# Shaping an antibody against a putative mismatch repair protein

The starting design is an antibody Fv whose two chains, VH and VL, sit across a highly charged face of a putative mismatch repair protein.

Target sequence: MEGYYEIKDKHPDYLLIFRKADFCEMYANDAAIASKVLNIDIRKQTHGHGQTLLMIRFPCNELDNHLTKLIRSGIRVALCE

Starting design: VH: QVQLQESGPGLVKPSETLSLTCTVSGFSISDYALHWVRQAPGKGLEWLGVINYKGTTNYNTPFTSRLTISVDTSKNQFSLKLSSVTAADTAVYYCARLRGDYFDHWGQGTLVTVSS VL: EIVLTQSPDFQSVTPKEKVTITCRASQSVDDFVHWYQQKPDQSPKLLIKHASTLESGIPSRFSGSGSGTDFTLTINSLEAEDAATYYCQQSDDYPFTFGQGTKLEIK

Predicted starting complex, target first:
Amino acid sequence: MEGYYEIKDKHPDYLLIFRKADFCEMYANDAAIASKVLNIDIRKQTHGHGQTLLMIRFPCNELDNHLTKLIRSGIRVALCE
Amino acid sequence: QVQLQESGPGLVKPSETLSLTCTVSGFSISDYALHWVRQAPGKGLEWLGVINYKGTTNYNTPFTSRLTISVDTSKNQFSLKLSSVTAADTAVYYCARLRGDYFDHWGQGTLVTVSS
Amino acid sequence: EIVLTQSPDFQSVTPKEKVTITCRASQSVDDFVHWYQQKPDQSPKLLIKHASTLESGIPSRFSGSGSGTDFTLTINSLEAEDAATYYCQQSDDYPFTFGQGTKLEIK
Repeated sequence: MEGYYEIKDKHPDYLLIFRKADFCEMYANDAAIASKVLNIDIRKQTHGHGQTLLMIRFPCNELDNHLTKLIRSGIRVALCE
Repeated sequence: QVQLQESGPGLVKPSETLSLTCTVSGFSISDYALHWVRQAPGKGLEWLGVINYKGTTNYNTPFTSRLTISVDTSKNQFSLKLSSVTAADTAVYYCARLRGDYFDHWGQGTLVTVSS
Repeated sequence: EIVLTQSPDFQSVTPKEKVTITCRASQSVDDFVHWYQQKPDQSPKLLIKHASTLESGIPSRFSGSGSGTDFTLTINSLEAEDAATYYCQQSDDYPFTFGQGTKLEIK
């Protein structure tokens, strides 16, 4: 989650997927878009300083299929570590 | 309707290989990974491993030398093989679908007894 | 691996009473905890996802709370059909692990 807004400011047209070990996460408006396209439950998660962000999470072994769906929907995607 | 159904022999001899199949319907196998979970009689749930539609797996550590999970996307089927079984492998075996990071559907389970 | 410890192991409860079941993780798992109900000779059934989100079709008498290491499943007015074994499960890291289970019986 750290650095999400920093990267998003540089690449506002990209939907960001963050790889956290064996799981991938997406935040804020990117999570809202991906939740609808991928049919994955979206939820609010509270972070440091009391900020709440929308979030989705899925195993990285599903990434290839999810990435294909997002790209076929006309969405630009960036993979972040 | 999302359905998962386990099948296979209910009795396996010690030292042999336990072999099960999970047949799925009502969803695209390419959209979800299949997990195997077992439950020894009167005991809790134990996660065994996962496979995706491309065959990528992750196994629970105690089983890495004995467990093979495979997928046949043309048949909407996932398979489990557990080699060198003992009485400790007697359990109900479930296949389960992961949505995001929780199990939203489970098969009915199949009891496998390891006995000579 | 992440160990989940449930409490109590067993509870006999009068109908209409409030039931609380706890699950404690050996390390922080954020809100990546889910609750399942298992009736005798049945497969587990999802009740609560991500600590506090009720699964569709589950009665509102079930609720969940917690974050980090301490989680609670609450049944606010127990019904006879709620007699079952309840499991917490974490999805923060592989291997996925389950609590040992809490068996509820009706007096």

Residues are numbered sequentially along each chain. The first two VH loops lie against a helical stretch of the target, from Asn61 to Lys69, while CDR-H3 reaches the target's Asn39, Asp41, Arg57 and Pro59. VL covers target strands bearing Phe23, Arg43 and Arg57, with the loop residue Asp22 alongside. All structures and outcomes here are computed, so real binding may differ.

## 1. VH S30T + VH K54G

Against the target, S30T + K54G is a predicted regression from the starting design. VH Ser30 makes a backbone hydrogen bond to target Asn65, and VH Lys54 forms a salt bridge with target Asp64. The variant cannot be placed reliably on the target. Losing the lysine's charge is a plausible cause, but the substitutions are not tested separately.

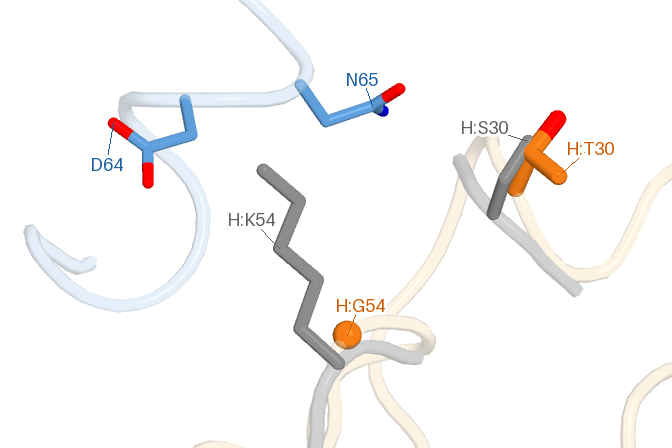
VH S30T + K54G near target Asp64 and Asn65, with old side chains in gray, new ones in orange and target residues in blue. Each close-up shows one of several predicted models, with close polar atoms joined by dashes; the text follows the consensus of the predictions, so the two can differ.

## 2. VL F32N

The F32N variant's predicted grip on the target is far tighter than before. In CDR-L1, Phe32 rests against target Arg43, Met55 and Arg57. Asparagine keeps the Arg57 contact and hydrogen-bonds to Arg43, while VH Asp101 gains a salt bridge to Arg43. A small polar side chain seems to suit these arginines better than a ring. This becomes the working design.

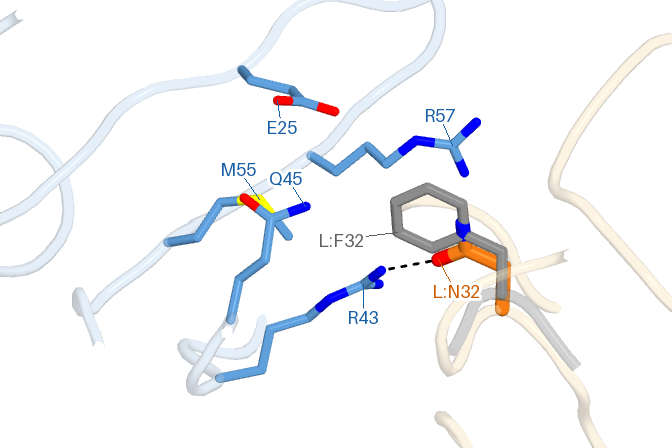
VL F32N among target Arg43, Met55 and Arg57.

## 3. VH L98N + VL D31W

With L98N + D31W, predicted binding suffers badly. VH Leu98 lies against target Pro59, and VL Asp31 pairs with target Arg43. The variant gives up a hydrophobic side chain and a complementary charge together, and no dependable binding arrangement emerges. Either loss could be responsible.

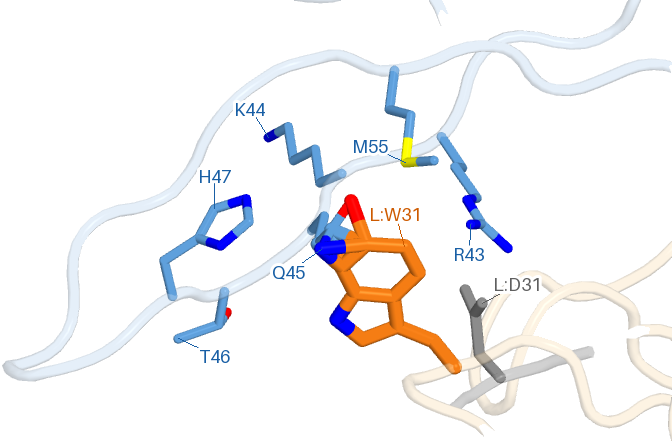
VL D31W near target Arg43, Gln45 and Met55.

## 4. VH D31H + VH Y102N

The sequence containing D31H + Y102N is expected to bind more loosely. VH Asp31 hydrogen-bonds to target Asn65 and forms a salt bridge with Lys69, whereas histidine only leans on Lys69. VH Tyr102 hydrogen-bonds to and lies against target Asp41, which asparagine hardly reaches. VL Tyr94 also loses target Phe23. New contacts from VH Ile29 and Tyr53 apparently do not compensate.

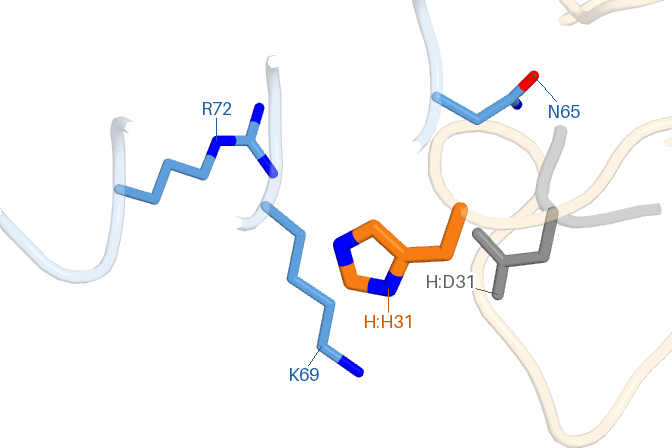
VH D31H beside target Asn65, Lys69 and Arg72.

## 5. VL D92E

Against the target, D92E brings essentially no predicted change from the working design. Aspartate and glutamate at this CDR-L3 position make the same backbone hydrogen bond to target Arg57, which may be why side-chain length matters little. The working design keeps VL Asp92.

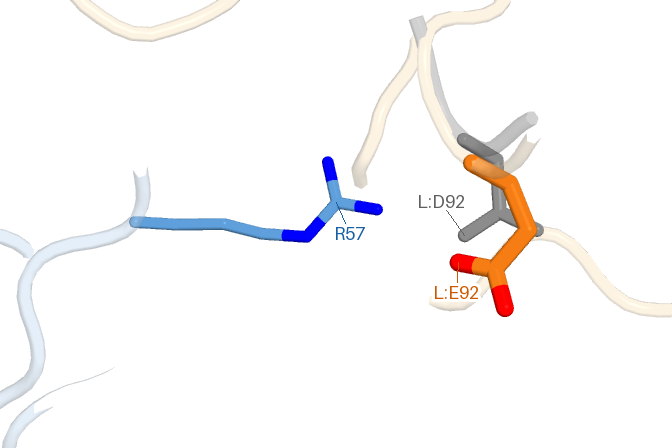
VL D92E beside target Arg57.

## 6. VL D93Y

The D93Y variant's modelled grip is about as tight as before. VL Asp93 sits near a like charge, target Asp22. Tyrosine removes that pairing but finds no lasting contact of its own. Easing the apparent repulsion this way brings no clear benefit, and the substitution is dropped.

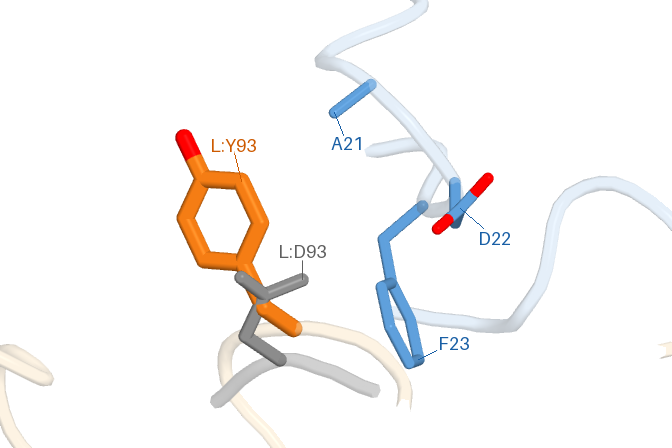
VL D93Y near target Ala21, Asp22 and Phe23.

## 7. VH D101S

With D101S, computed binding suffers greatly. Asp101 in CDR-H3 forms salt bridges with target Arg43 and Arg57, while the neutral serine scarcely meets either. VL Asp31 gains some packing against Arg43, but the arginines appear to need the negative charge that CDR-H3 supplies.

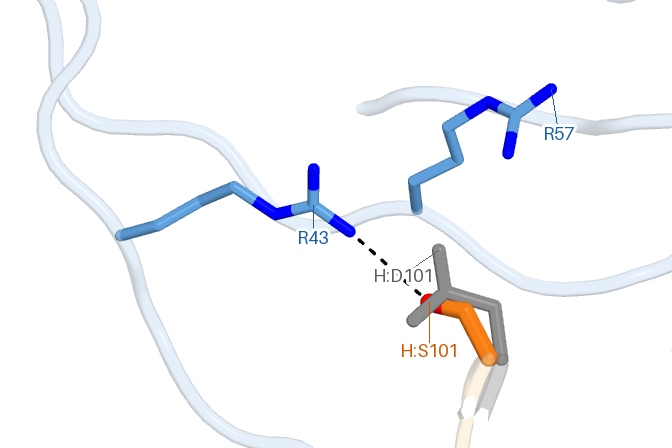
VH D101S with target Arg43 and Arg57.

## 8. VH R99E

The sequence containing R99E is predicted to bind more loosely. VH Arg99 hydrogen-bonds to the backbone and side chain of target Asn39 and forms a salt bridge with Asp41. Glutamate only grazes this target loop, probably because it lacks arginine's hydrogen-bond donors and shares the charge of Asp41.

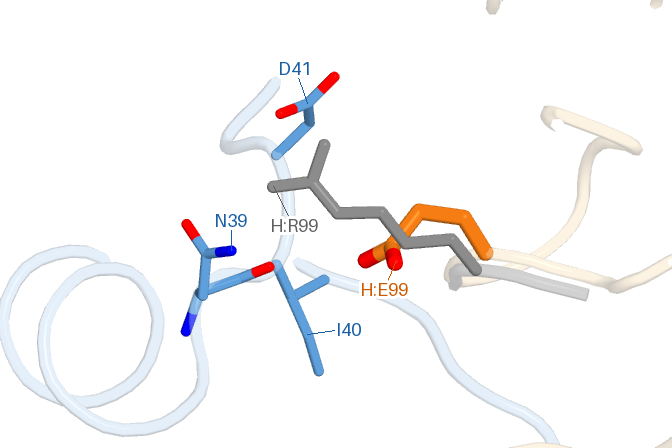
VH R99E beside target Asn39, Ile40 and Asp41.

## 9. VH L98E

L98E is a large predicted regression from the working design. VH Leu98 sits against target Pro59, and with glutamate there the antibody has no convincing placement. A charged group is likely a poor partner for proline's nonpolar ring, especially with target Glu62 nearby.

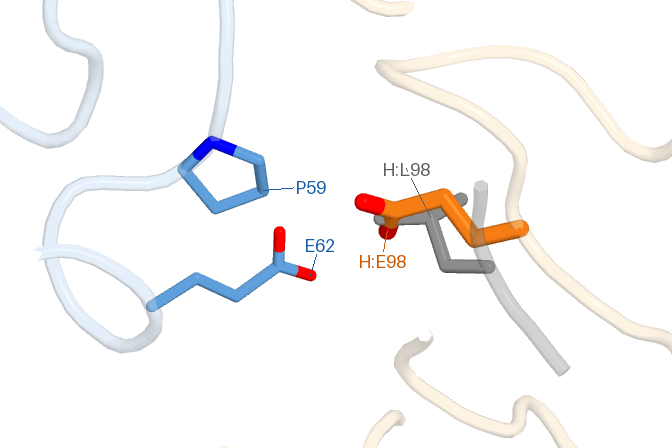
VH L98E near target Pro59 and Glu62.

## 10. VH N58R + VL D92E

The N58R + D92E variant's predicted grip is tighter than before. Asn58 in CDR-H2 hardly reaches target Asp22, but the longer, positive arginine forms a salt bridge with it. VL Glu92 retains the backbone hydrogen bond to target Arg57. Since D92E alone makes little difference, the arginine probably supplies the gain. Both substitutions join F32N in the working design.

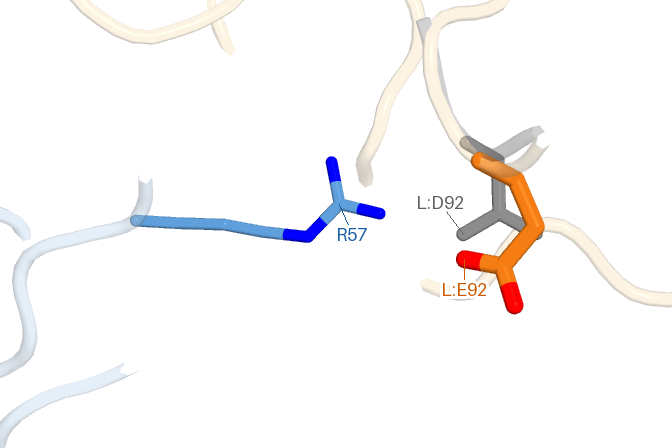
VL D92E next to target Arg57.

## 11. VH A33K

With A33K, modelled binding suffers severely. Ala33 in CDR-H1 nestles against target Glu62 and makes a backbone hydrogen bond to it. Lysine might look like a natural partner for glutamate, yet the variant yields no trustworthy complex. The likeliest reading is that there is too little room for so long a side chain.

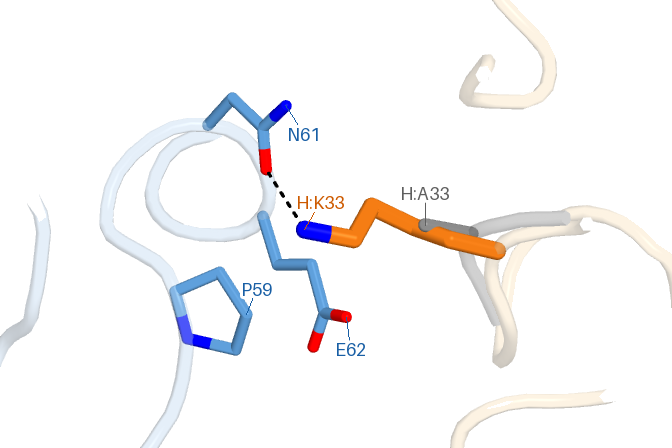
VH A33K near target Pro59, Asn61 and Glu62.

## 12. VH R99D

The sequence containing R99D is expected to bind far more loosely. VH Arg99's hydrogen bonds to target Asn39 and its salt bridge to Asp41 disappear, leaving aspartate just brushing Asn39. As with glutamate, an acid seems mismatched to a target loop that already carries a negative charge.

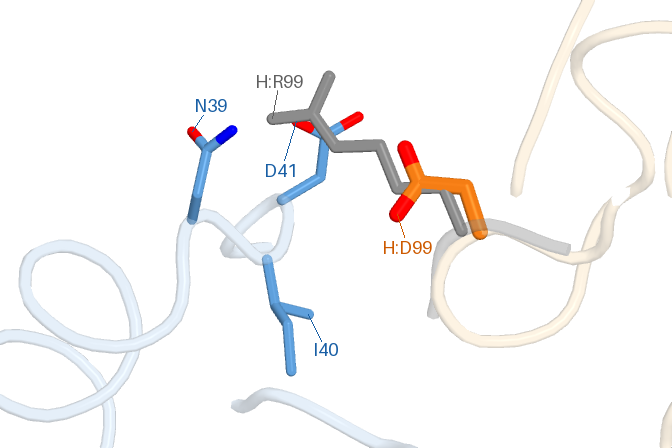
VH R99D with target Asn39, Ile40 and Asp41.

## 13. VL D93Y

On the present working design, D93Y is a predicted regression. Tyrosine again removes the like charge near target Asp22 and only skims Phe23. VH Asp31 loses its hydrogen bond to target Asn65, although VL Glu92 gains a salt bridge to target Arg57 and packing increases elsewhere. These contacts do not clearly explain the decline, but a substitution that is neutral in one background can evidently cost something in another.

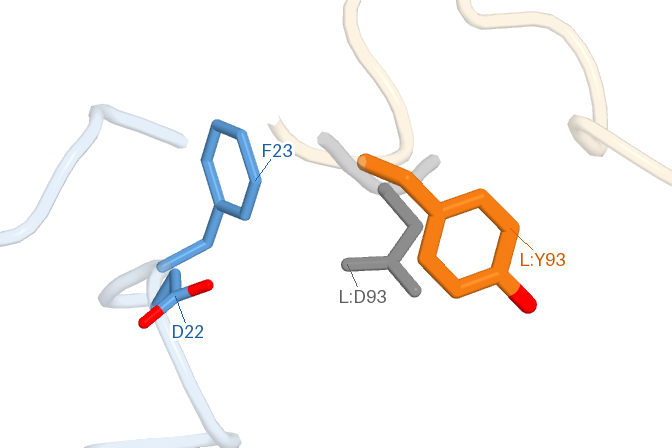
VL D93Y beside target Asp22 and Phe23.

## 14. VH R58L + VL D30P

The R58L + D30P variant's computed grip is looser than before. VH Arg58 loses its salt bridge to target Asp22, and VL Asp30 its faint contact with target Gln45. Neither replacement engages the target steadily. The result fits a useful role for the arginine, though proline could also disturb CDR-L1.

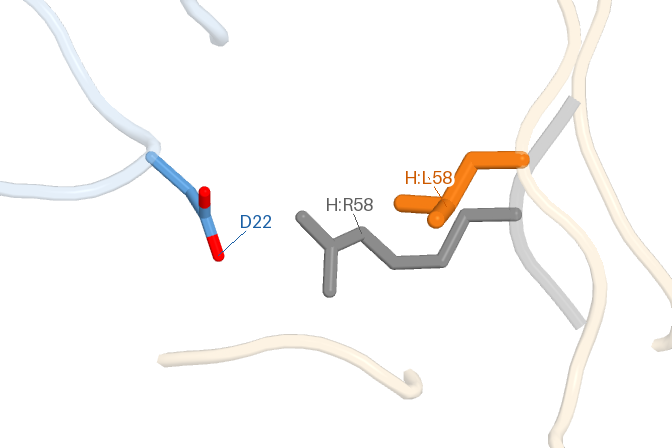
VH R58L near target Asp22.

## 15. VL N32Y

With N32Y, predicted binding suffers heavily. Tyrosine lies against target Arg43 and Arg57 but lacks VL Asn32's hydrogen bond to Arg43, and VH Asp101 loses its salt bridge to that arginine. Contacts along the target helix also shift, with VH Lys54 releasing target Asp64. Like the original phenylalanine, a ring here seems to obstruct the polar network around Arg43.

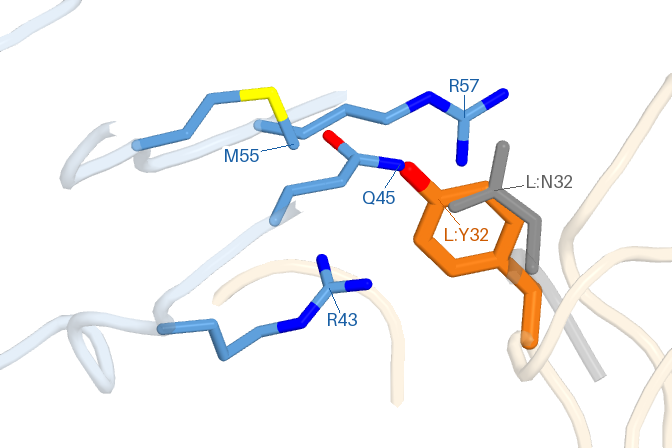
VL N32Y among target Arg43, Gln45, Met55 and Arg57.

## 16. VH A33K + VH L98I

The sequence containing A33K + L98I is predicted to bind far more loosely. VH Ala33 and Leu98 normally meet target Glu62 and Pro59, respectively, but this variant's position on the target is uncertain. A33K is very damaging by itself, so the result says little about isoleucine.

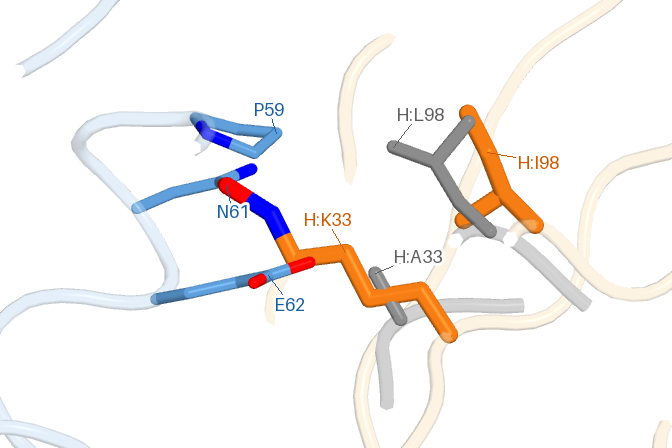
VH A33K + L98I near target Pro59, Asn61 and Glu62.

## 17. VH A33T

A33T is a predicted improvement on the working design. Threonine preserves VH Ala33's packing and backbone hydrogen bond with target Glu62, and adds a side-chain hydrogen bond to the same residue. It appears compact enough to fit where lysine does not, while offering the carboxylate a hydroxyl. The substitution is kept.

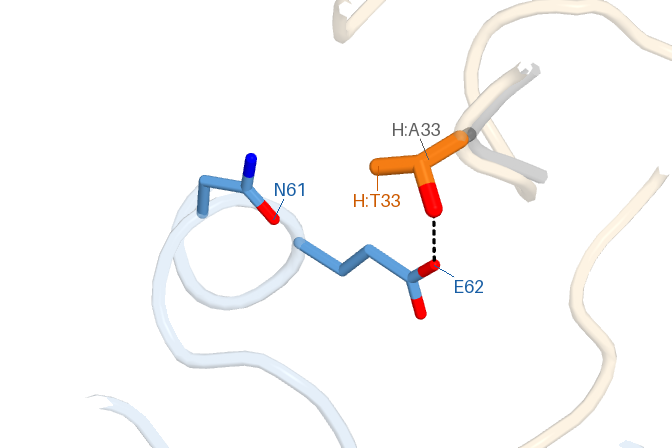
VH A33T beside target Asn61 and Glu62.

## The final design

The best design carries VH A33T + N58R and VL F32N + D92E. It is predicted to bind far better than the starting design, and its interface is modelled with confidence.

Final sequence: VH: QVQLQESGPGLVKPSETLSLTCTVSGFSISDYTLHWVRQAPGKGLEWLGVINYKGTTRYNTPFTSRLTISVDTSKNQFSLKLSSVTAADTAVYYCARLRGDYFDHWGQGTLVTVSS VL: EIVLTQSPDFQSVTPKEKVTITCRASQSVDDNVHWYQQKPDQSPKLLIKHASTLESGIPSRFSGSGSGTDFTLTINSLEAEDAATYYCQQSEDYPFTFGQGTKLEIK

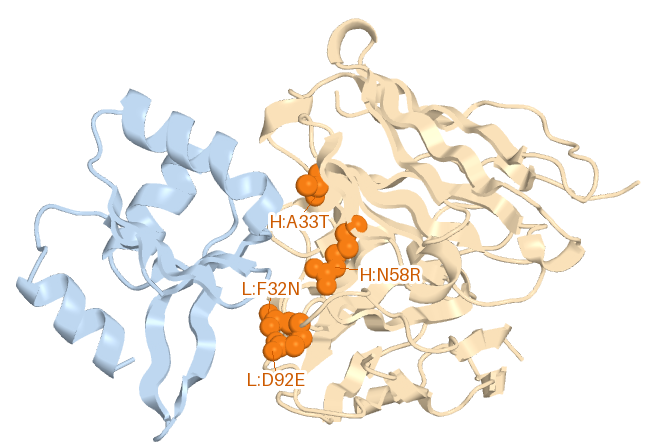
The whole final complex, with the target in pale blue, the binder in pale orange and side chains that differ from the start as orange spheres.

## What this target wants from a binder

The predictions favor polar partners for target Arg43 and Arg57, particularly an acid at VH 101 and a small hydrogen-bonding residue such as asparagine at VL 32. They favor arginines facing the target's acidic loops, at VH 99 for Asn39 and Asp41 and probably at VH 58 for Asp22. Near target Pro59 and Glu62, the preference is for nonpolar leucine at VH 98 and a compact hydrogen-bond donor, threonine, at VH 33. VH Asp31, Lys54 and Tyr102 and VL Asp31 also look worth keeping, although each is changed only alongside another residue.

The predictions argue against aromatic rings at VL 32, acids at VH 98 or 99, lysine at VH 33 and loss of the charge at VH 101. Tyrosine at VL 93 offers no benefit either. Across this surface, they favor complementary charges and hydrogen bonds, provided the side chain has room to fit.